A binder for this site on BRCA1-associated RING domain protein 1 from Geodia barretti has to cover a largely hydrophobic helical surface while accommodating the polar and charged groups around it. All structures and binding effects described here were computed, and none was measured.

Target sequence: MQCQQWCNTRPALSRLIQLLSCPLCDSLMSDPCVLNNCNHHFCRRCIEWSISEKQASCPICLLPAWAKDVKSDRQIGTVIGCVSSMDSHILQGDDMEVLFLIL

Starting minibinder, 90 residues: VKKKKKKLKKALEKDIKAFIKFRKIIRRIRRLKKPGPGASEKQRELYRLLHDAAEELDPEEPKDFEEDYGRDEFKEMKKLLKKQAKKAAQ

This is the structural model for those sequences.
Amino acid sequence: MQCQQWCNTRPALSRLIQLLSCPLCDSLMSDPCVLNNCNHHFCRRCIEWSISEKQASCPICLLPAWAKDVKSDRQIGTVIGCVSSMDSHILQGDDMEVLFLIL
Amino acid sequence: VKKKKKKLKKALEKDIKAFIKFRKIIRRIRRLKKPGPGASEKQRELYRLLHDAAEELDPEEPKDFEEDYGRDEFKEMKKLLKKQAKKAAQ
């Protein structure tokens, strides 16, 4: 069977998505933020909730963290925007209609 | 034959749109600035990991489309990509 289209790209995109995912919700970060002291990244909502409702520390490394340490990362936000706009047939390889036409 | 060609053209247009978004991802990652002085090693590591992962993306993967779509359709795709590149440069 011939390799599906985008077969070299899909693993790399999956790795990018994994790198860009929030460790608290396991999804692509929404409004990505970084903690200044340890530079771990989270969704703003996720980290703000964790600090205010659980403990004032980084969930990954346990260093102290307060609401004032949460800073937006707009560069990462731009990358996430581009990644999230990719069509599903690239990410999942589910465009069987094209594969049928080629075969 | 006419119906099959129409479906293939529609699929090619869909892939061209995806390829433009794919190139935008590569360009955004390549433009990431390292954090200024005082930034932690961890934040630099994420940007470096993103750069490394982006290098695994093959911007020449459309050559594989030539085998899948055929020569004539791939030539049309190339024309569309050049047109989009000119618009993006403006």

Each variant was compared with the template, the best design at that point. Residues are the binder's unless marked as the target's.

## Variant 1

L49K/A53P greatly reduced predicted binding. In helix 2, Leu49 had rested on target Leu19 and Ala53 on target Leu16; the variant could not be placed reliably. Proline probably disrupted the helix, and lysine may have suited the nonpolar surface poorly.

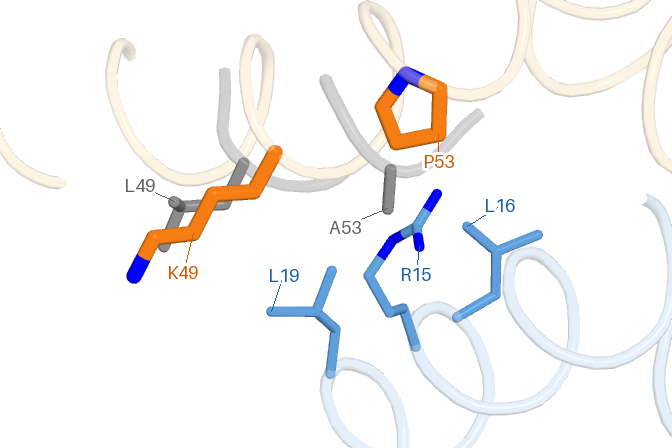
L49K/A53P near target Arg15, Leu16 and Leu19, with old side chains gray, new ones orange and target residues blue. Only one of the repeated predictions is pictured each time, with dashes for its possible hydrogen bonds; a bond that most other predictions lack is treated as absent in the text.

## Variant 2

E61M/D68T greatly improved predicted binding and became the template. Glu61 had lacked a stable contact, whereas Met61 lay against target Trp6 and Thr9, with a backbone hydrogen bond to the latter. Thr68 kept the aspartate's contact with target Gln5. Exchanging two carboxylates for less polar groups plausibly eased burial, though neither substitution was tested alone.

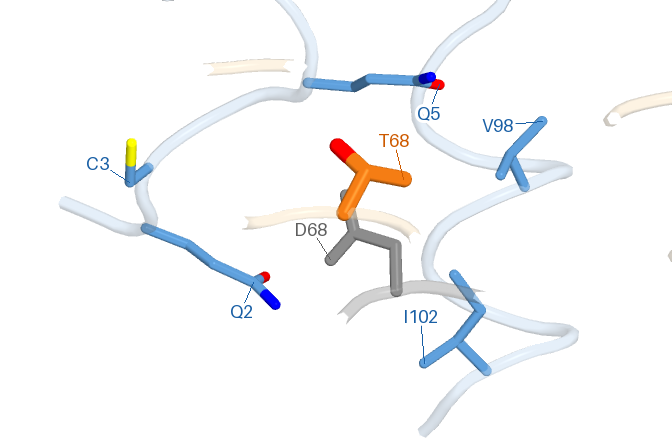
D68T with target Gln5, Val98 and Ile102.

## Variant 3

With L50M/F65A, predicted binding was reduced. Met50 kept target Leu20 but traded target Leu19 for Leu16, Ile76 and Val79. Ala65 lost the phenylalanine's contact with target Trp6, an aromatic pairing that methionine's wider reach may not have replaced.

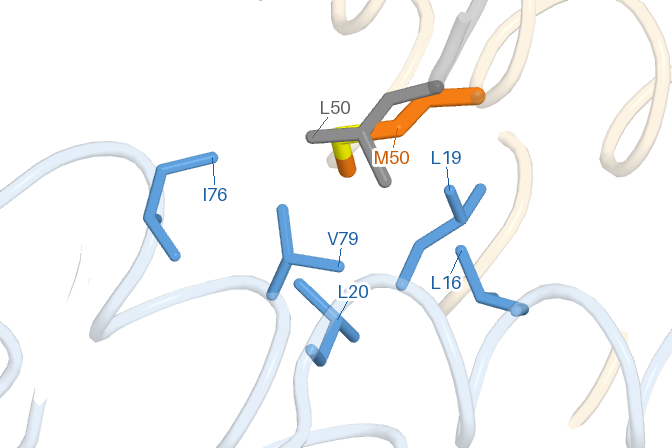
L50M among target Leu16, Leu19, Leu20, Ile76 and Val79.

## Variant 4

I29V/E60K left predicted binding essentially unchanged. The shorter Val29 kept target Val79 but lost target Leu16. Lys60 approached the like-charged target Arg15, yet retained packing on target Asn8 and a backbone hydrogen bond to target Thr9, which needs no particular side chain.

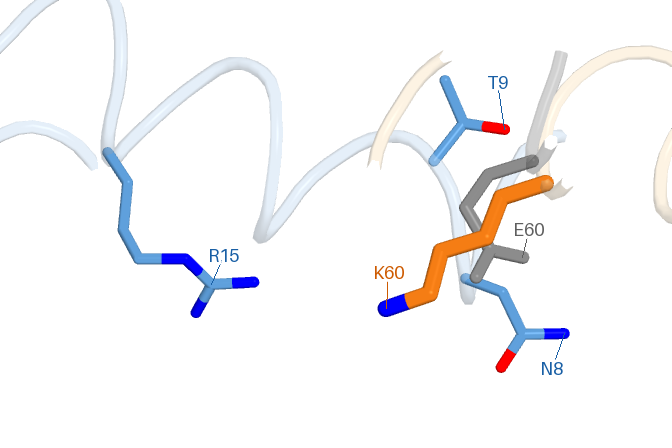
E60K beside target Asn8, Thr9 and Arg15.

## Variant 5

Predicted binding was reduced by K33S/Q43I. Ser33 lost the loop's backbone hydrogen bond to target Gln75, while Ile43 still touched target Asn39. An altered loop shape or a nonpolar group beside that amide could have been responsible.

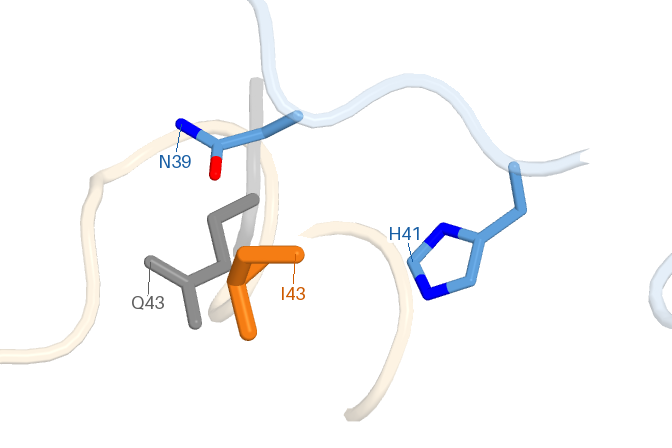
Q43I near target Asn39 and His41.

## Variant 6

I29G/L46I reduced predicted binding. Ile29 had bridged target Leu16 and Val79, but glycine only grazed the valine. The binder shifted, and position 46 moved from target His41 to target Leu19 and Ile76. Glycine probably left a hydrophobic gap and loosened helix 1.

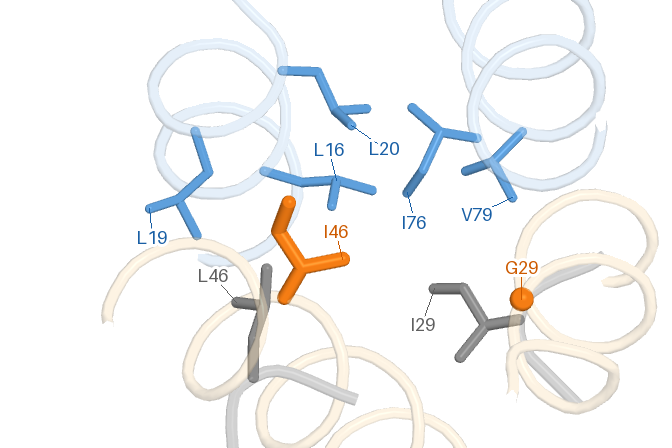
I29G/L46I near target Leu16, Leu19, Ile76 and Val79, with the old binder overlaid on the new pose.

## Variant 7

For K33E/L57F, predicted binding was reduced. Position 33 again lost its backbone bond to target Gln75. Phe57 met target Thr9 instead of the leucine's partners, target Ala12 and Leu13, and Glu56 lost its salt bridge to target Arg15. The ring may have been too bulky.

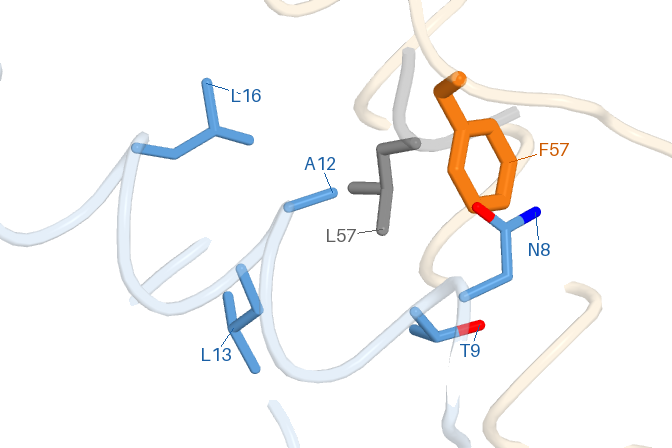
L57F with target Thr9, Ala12 and Leu13.

## Variant 8

E60A/F65V gave reduced predicted binding. Ala60 still touched target Asn8 but lost the backbone bond to target Thr9, and Val65 fell short of target Trp6. As in variant 3, removing the aromatic ring was a plausible cause.

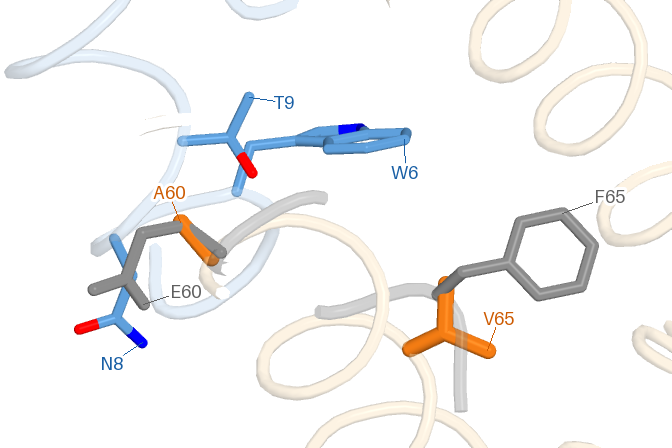
E60A/F65V beside target Trp6, Asn8 and Thr9.

## Variant 9

After K17V/F22G, predicted binding was about the same. Val17 gained a contact with target His89, while Gly22 kept only a trace of the phenylalanine's packing on target Met86. Gain and loss may have offset each other.

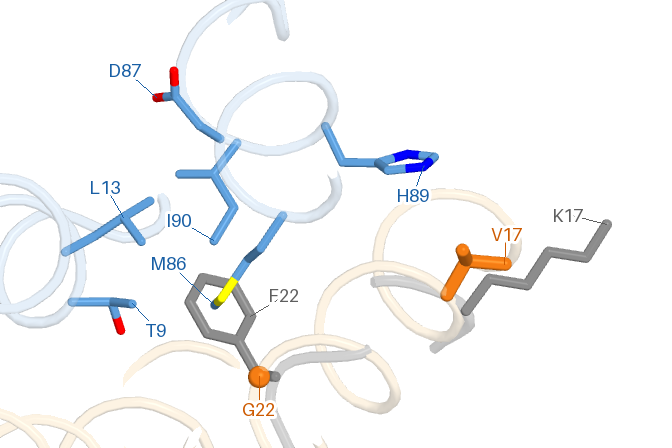
K17V/F22G near target Met86, His89 and Ile90.

## Variant 10

K24R/I29V made little difference to predicted binding. Arginine lay against target Cys82 as lysine had, and Val29 again kept only target Val79. Reaching target Leu16 from this position appeared dispensable.

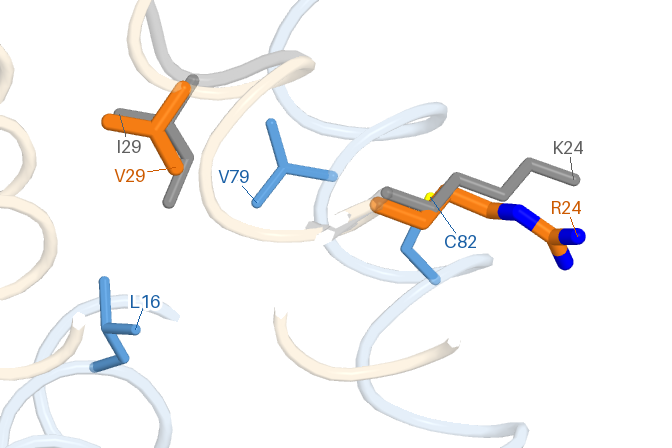
K24R/I29V with target Leu16, Val79 and Cys82.

## Variant 11

Predicted binding was effectively unchanged with K42R/E60L. Lys42 had packed against target Cys38, whereas Arg42 only brushed target Cys38 and His40. Leu60 preserved the contacts with target Asn8 and Thr9, suggesting that these did not require a charge.

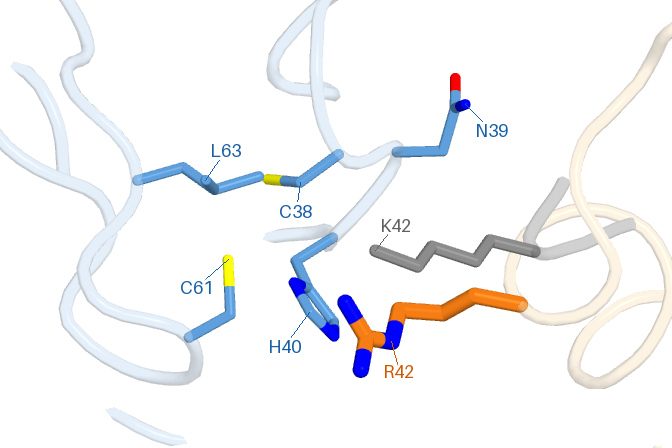
K42R near target Cys38, Asn39 and His40.

## Variant 12

K7E/L8P left predicted binding roughly unchanged. Position 7 lost target Leu101, and position 8 lost target Ile102. The start of helix 1 may have contributed little, or new contacts from Asp15, Phe19 and Phe22 to target Trp6 may have compensated.

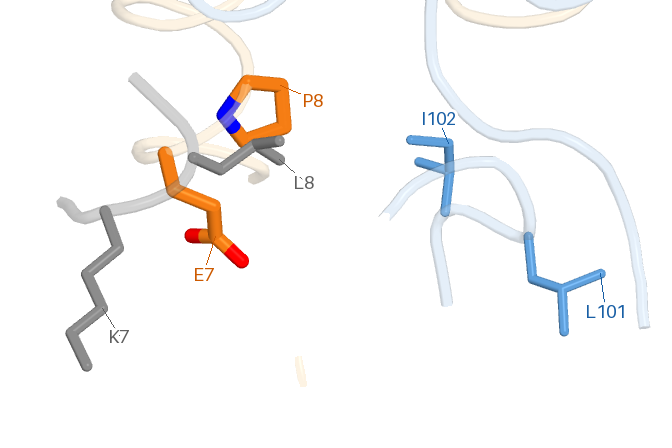
K7E/L8P beside target Leu101 and Ile102.

## Variant 13

With L8V/E60R, predicted binding stayed about level. Val8 no longer reached target Ile102. Arg60 added a hydrogen bond to the backbone of target Asn8 and packing on target Thr9, gains that repulsion from nearby target Arg15 perhaps cancelled.

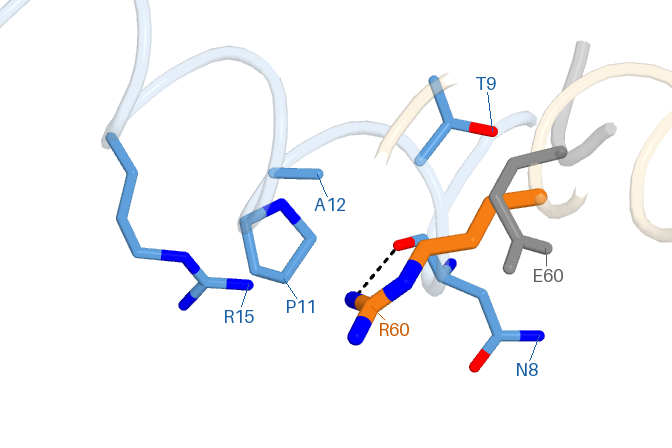
E60R with target Asn8, Thr9 and Arg15.

## Variant 14

K21L/K42R improved predicted binding, and both substitutions joined the template. Leu21 gave up the lysine's salt bridge to target Asp87 and hydrogen bond to the backbone of target Ser85, instead lying across target Cys82, Ser85 and Met86. Arg42 replaced simple packing with hydrogen bonds to target His40 and the backbone of target Cys38. K42R had brought neither those bonds nor a gain in variant 11, so the benefit may have depended on Leu21 or the combination.

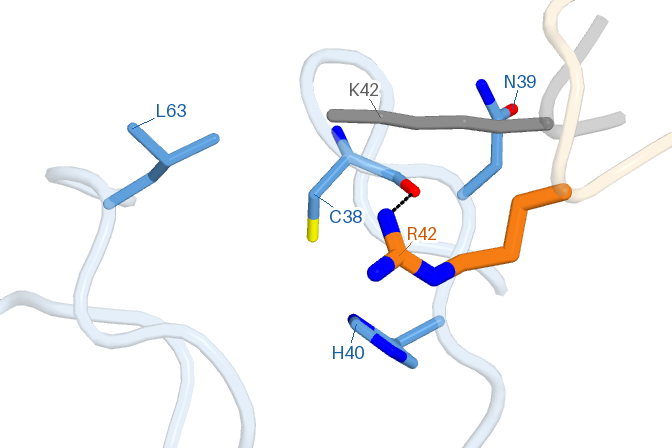
K42R among target Cys38, Asn39, His40 and Leu63.

## Variant 15

Against the new template, D15N/L49R greatly reduced predicted binding. Asn15 kept the hydrogen bond to target Gln5 but lost that to target Trp6. Arg49 still lay on target Leu19, where a charge was probably costly to bury, as suspected for lysine in variant 1.

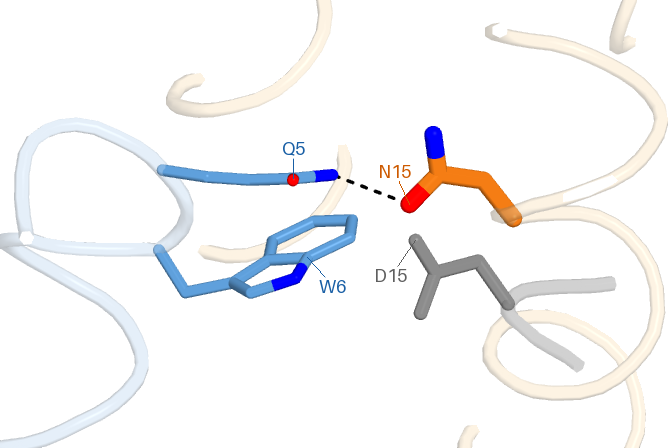
D15N beside target Gln5 and Trp6.

## Variant 16

Predicted binding was reduced with K24R/L32I. Arg24 retained target Cys82, and Ile32 retained target Gln75 and Val79, so these contacts did not explain the result. K24R had been tolerated earlier, hinting that the loop disfavored isoleucine's branching near the backbone.

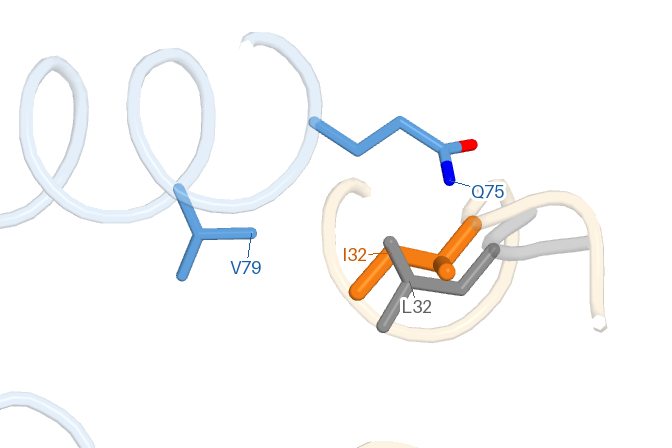
L32I near target Gln75 and Val79.

## Variant 17

D15N/A88L sharply reduced predicted binding. Asn15 kept its hydrogen bonds to target Gln5 and Trp6, and position 88 in helix 3 stayed off the interface. Packing on target Leu101 and Cys82 diminished elsewhere, but had also done so in the milder variant 16, leaving this drop poorly explained. D15N, shared with variant 15, suggested that aspartate's charge mattered.

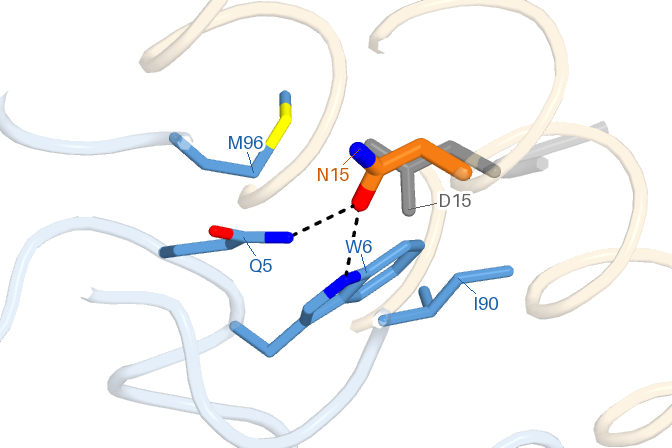
D15N with target Gln5, Trp6, Ile90 and Met96.

## Variant 18

I26T/L50I reduced predicted binding. Position 26 made no lasting target contact in either form, while Ile50 exchanged target Leu19 and Leu20 for target Leu16. Leucine's shape probably fitted better, although threonine might also have disturbed the binder's own packing.

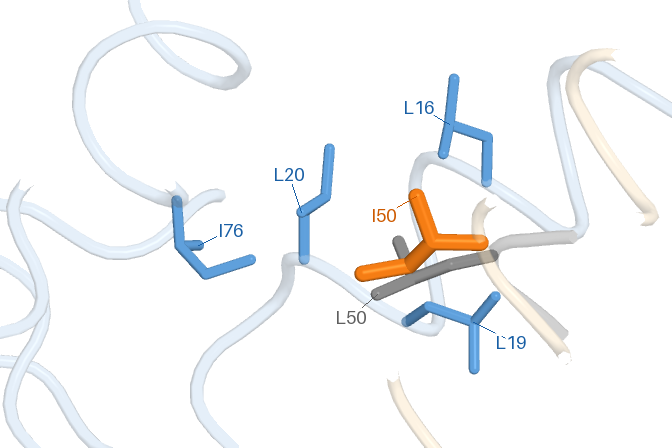
L50I among target Leu16, Leu19, Leu20 and Ile76.

## The resulting design

The best design was variant 14, carrying K21L/K42R/E61M/D68T. Its predicted binding was greatly improved over the start, and its interface was modelled with confidence.

Final sequence: VKKKKKKLKKALEKDIKAFILFRKIIRRIRRLKKPGPGASERQRELYRLLHDAAEELDPEMPKDFEETYGRDEFKEMKKLLKKQAKKAAQ

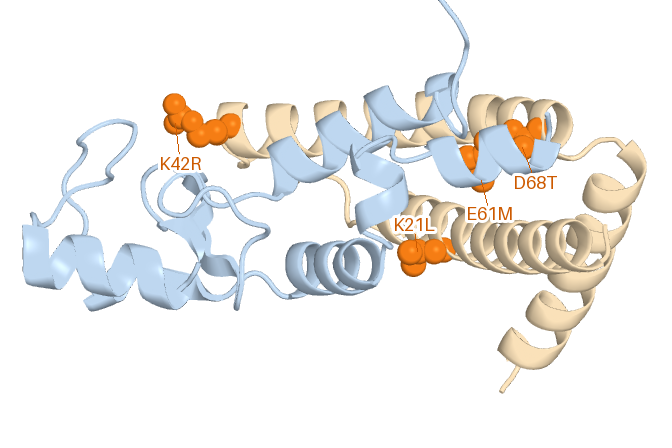
The final complex, with the target pale blue, the binder pale orange and side chains differing from the start as orange spheres.

## What the predictions favored

The predictions favored an aliphatic center: Ile29 or valine against target Val79, Ala53 against target Leu16, Leu49 and Leu50 over target Leu19, and Leu57 beside target Ala12 and Leu13. Around target Gln5 and Trp6, they preferred acidic Asp15 and aromatic Phe65, and at target Gln75 the original Leu32 and Lys33.

The gains came in pairs: uncharged Met61 with Thr68, then hydrophobic Leu21 with hydrogen-bonding Arg42. Met61 was not among the final contacts, so its role remained uncertain. Positions 7 and 8 tolerated change, and position 60 accepted several long side chains.

Changes to avoid, each inferred from paired substitutions, were a positive charge at 49, proline at 53, glycine at 29, asparagine at 15, small residues at 65, serine or glutamate at 33, and differently shaped replacements for the leucines at 32, 50 and 57.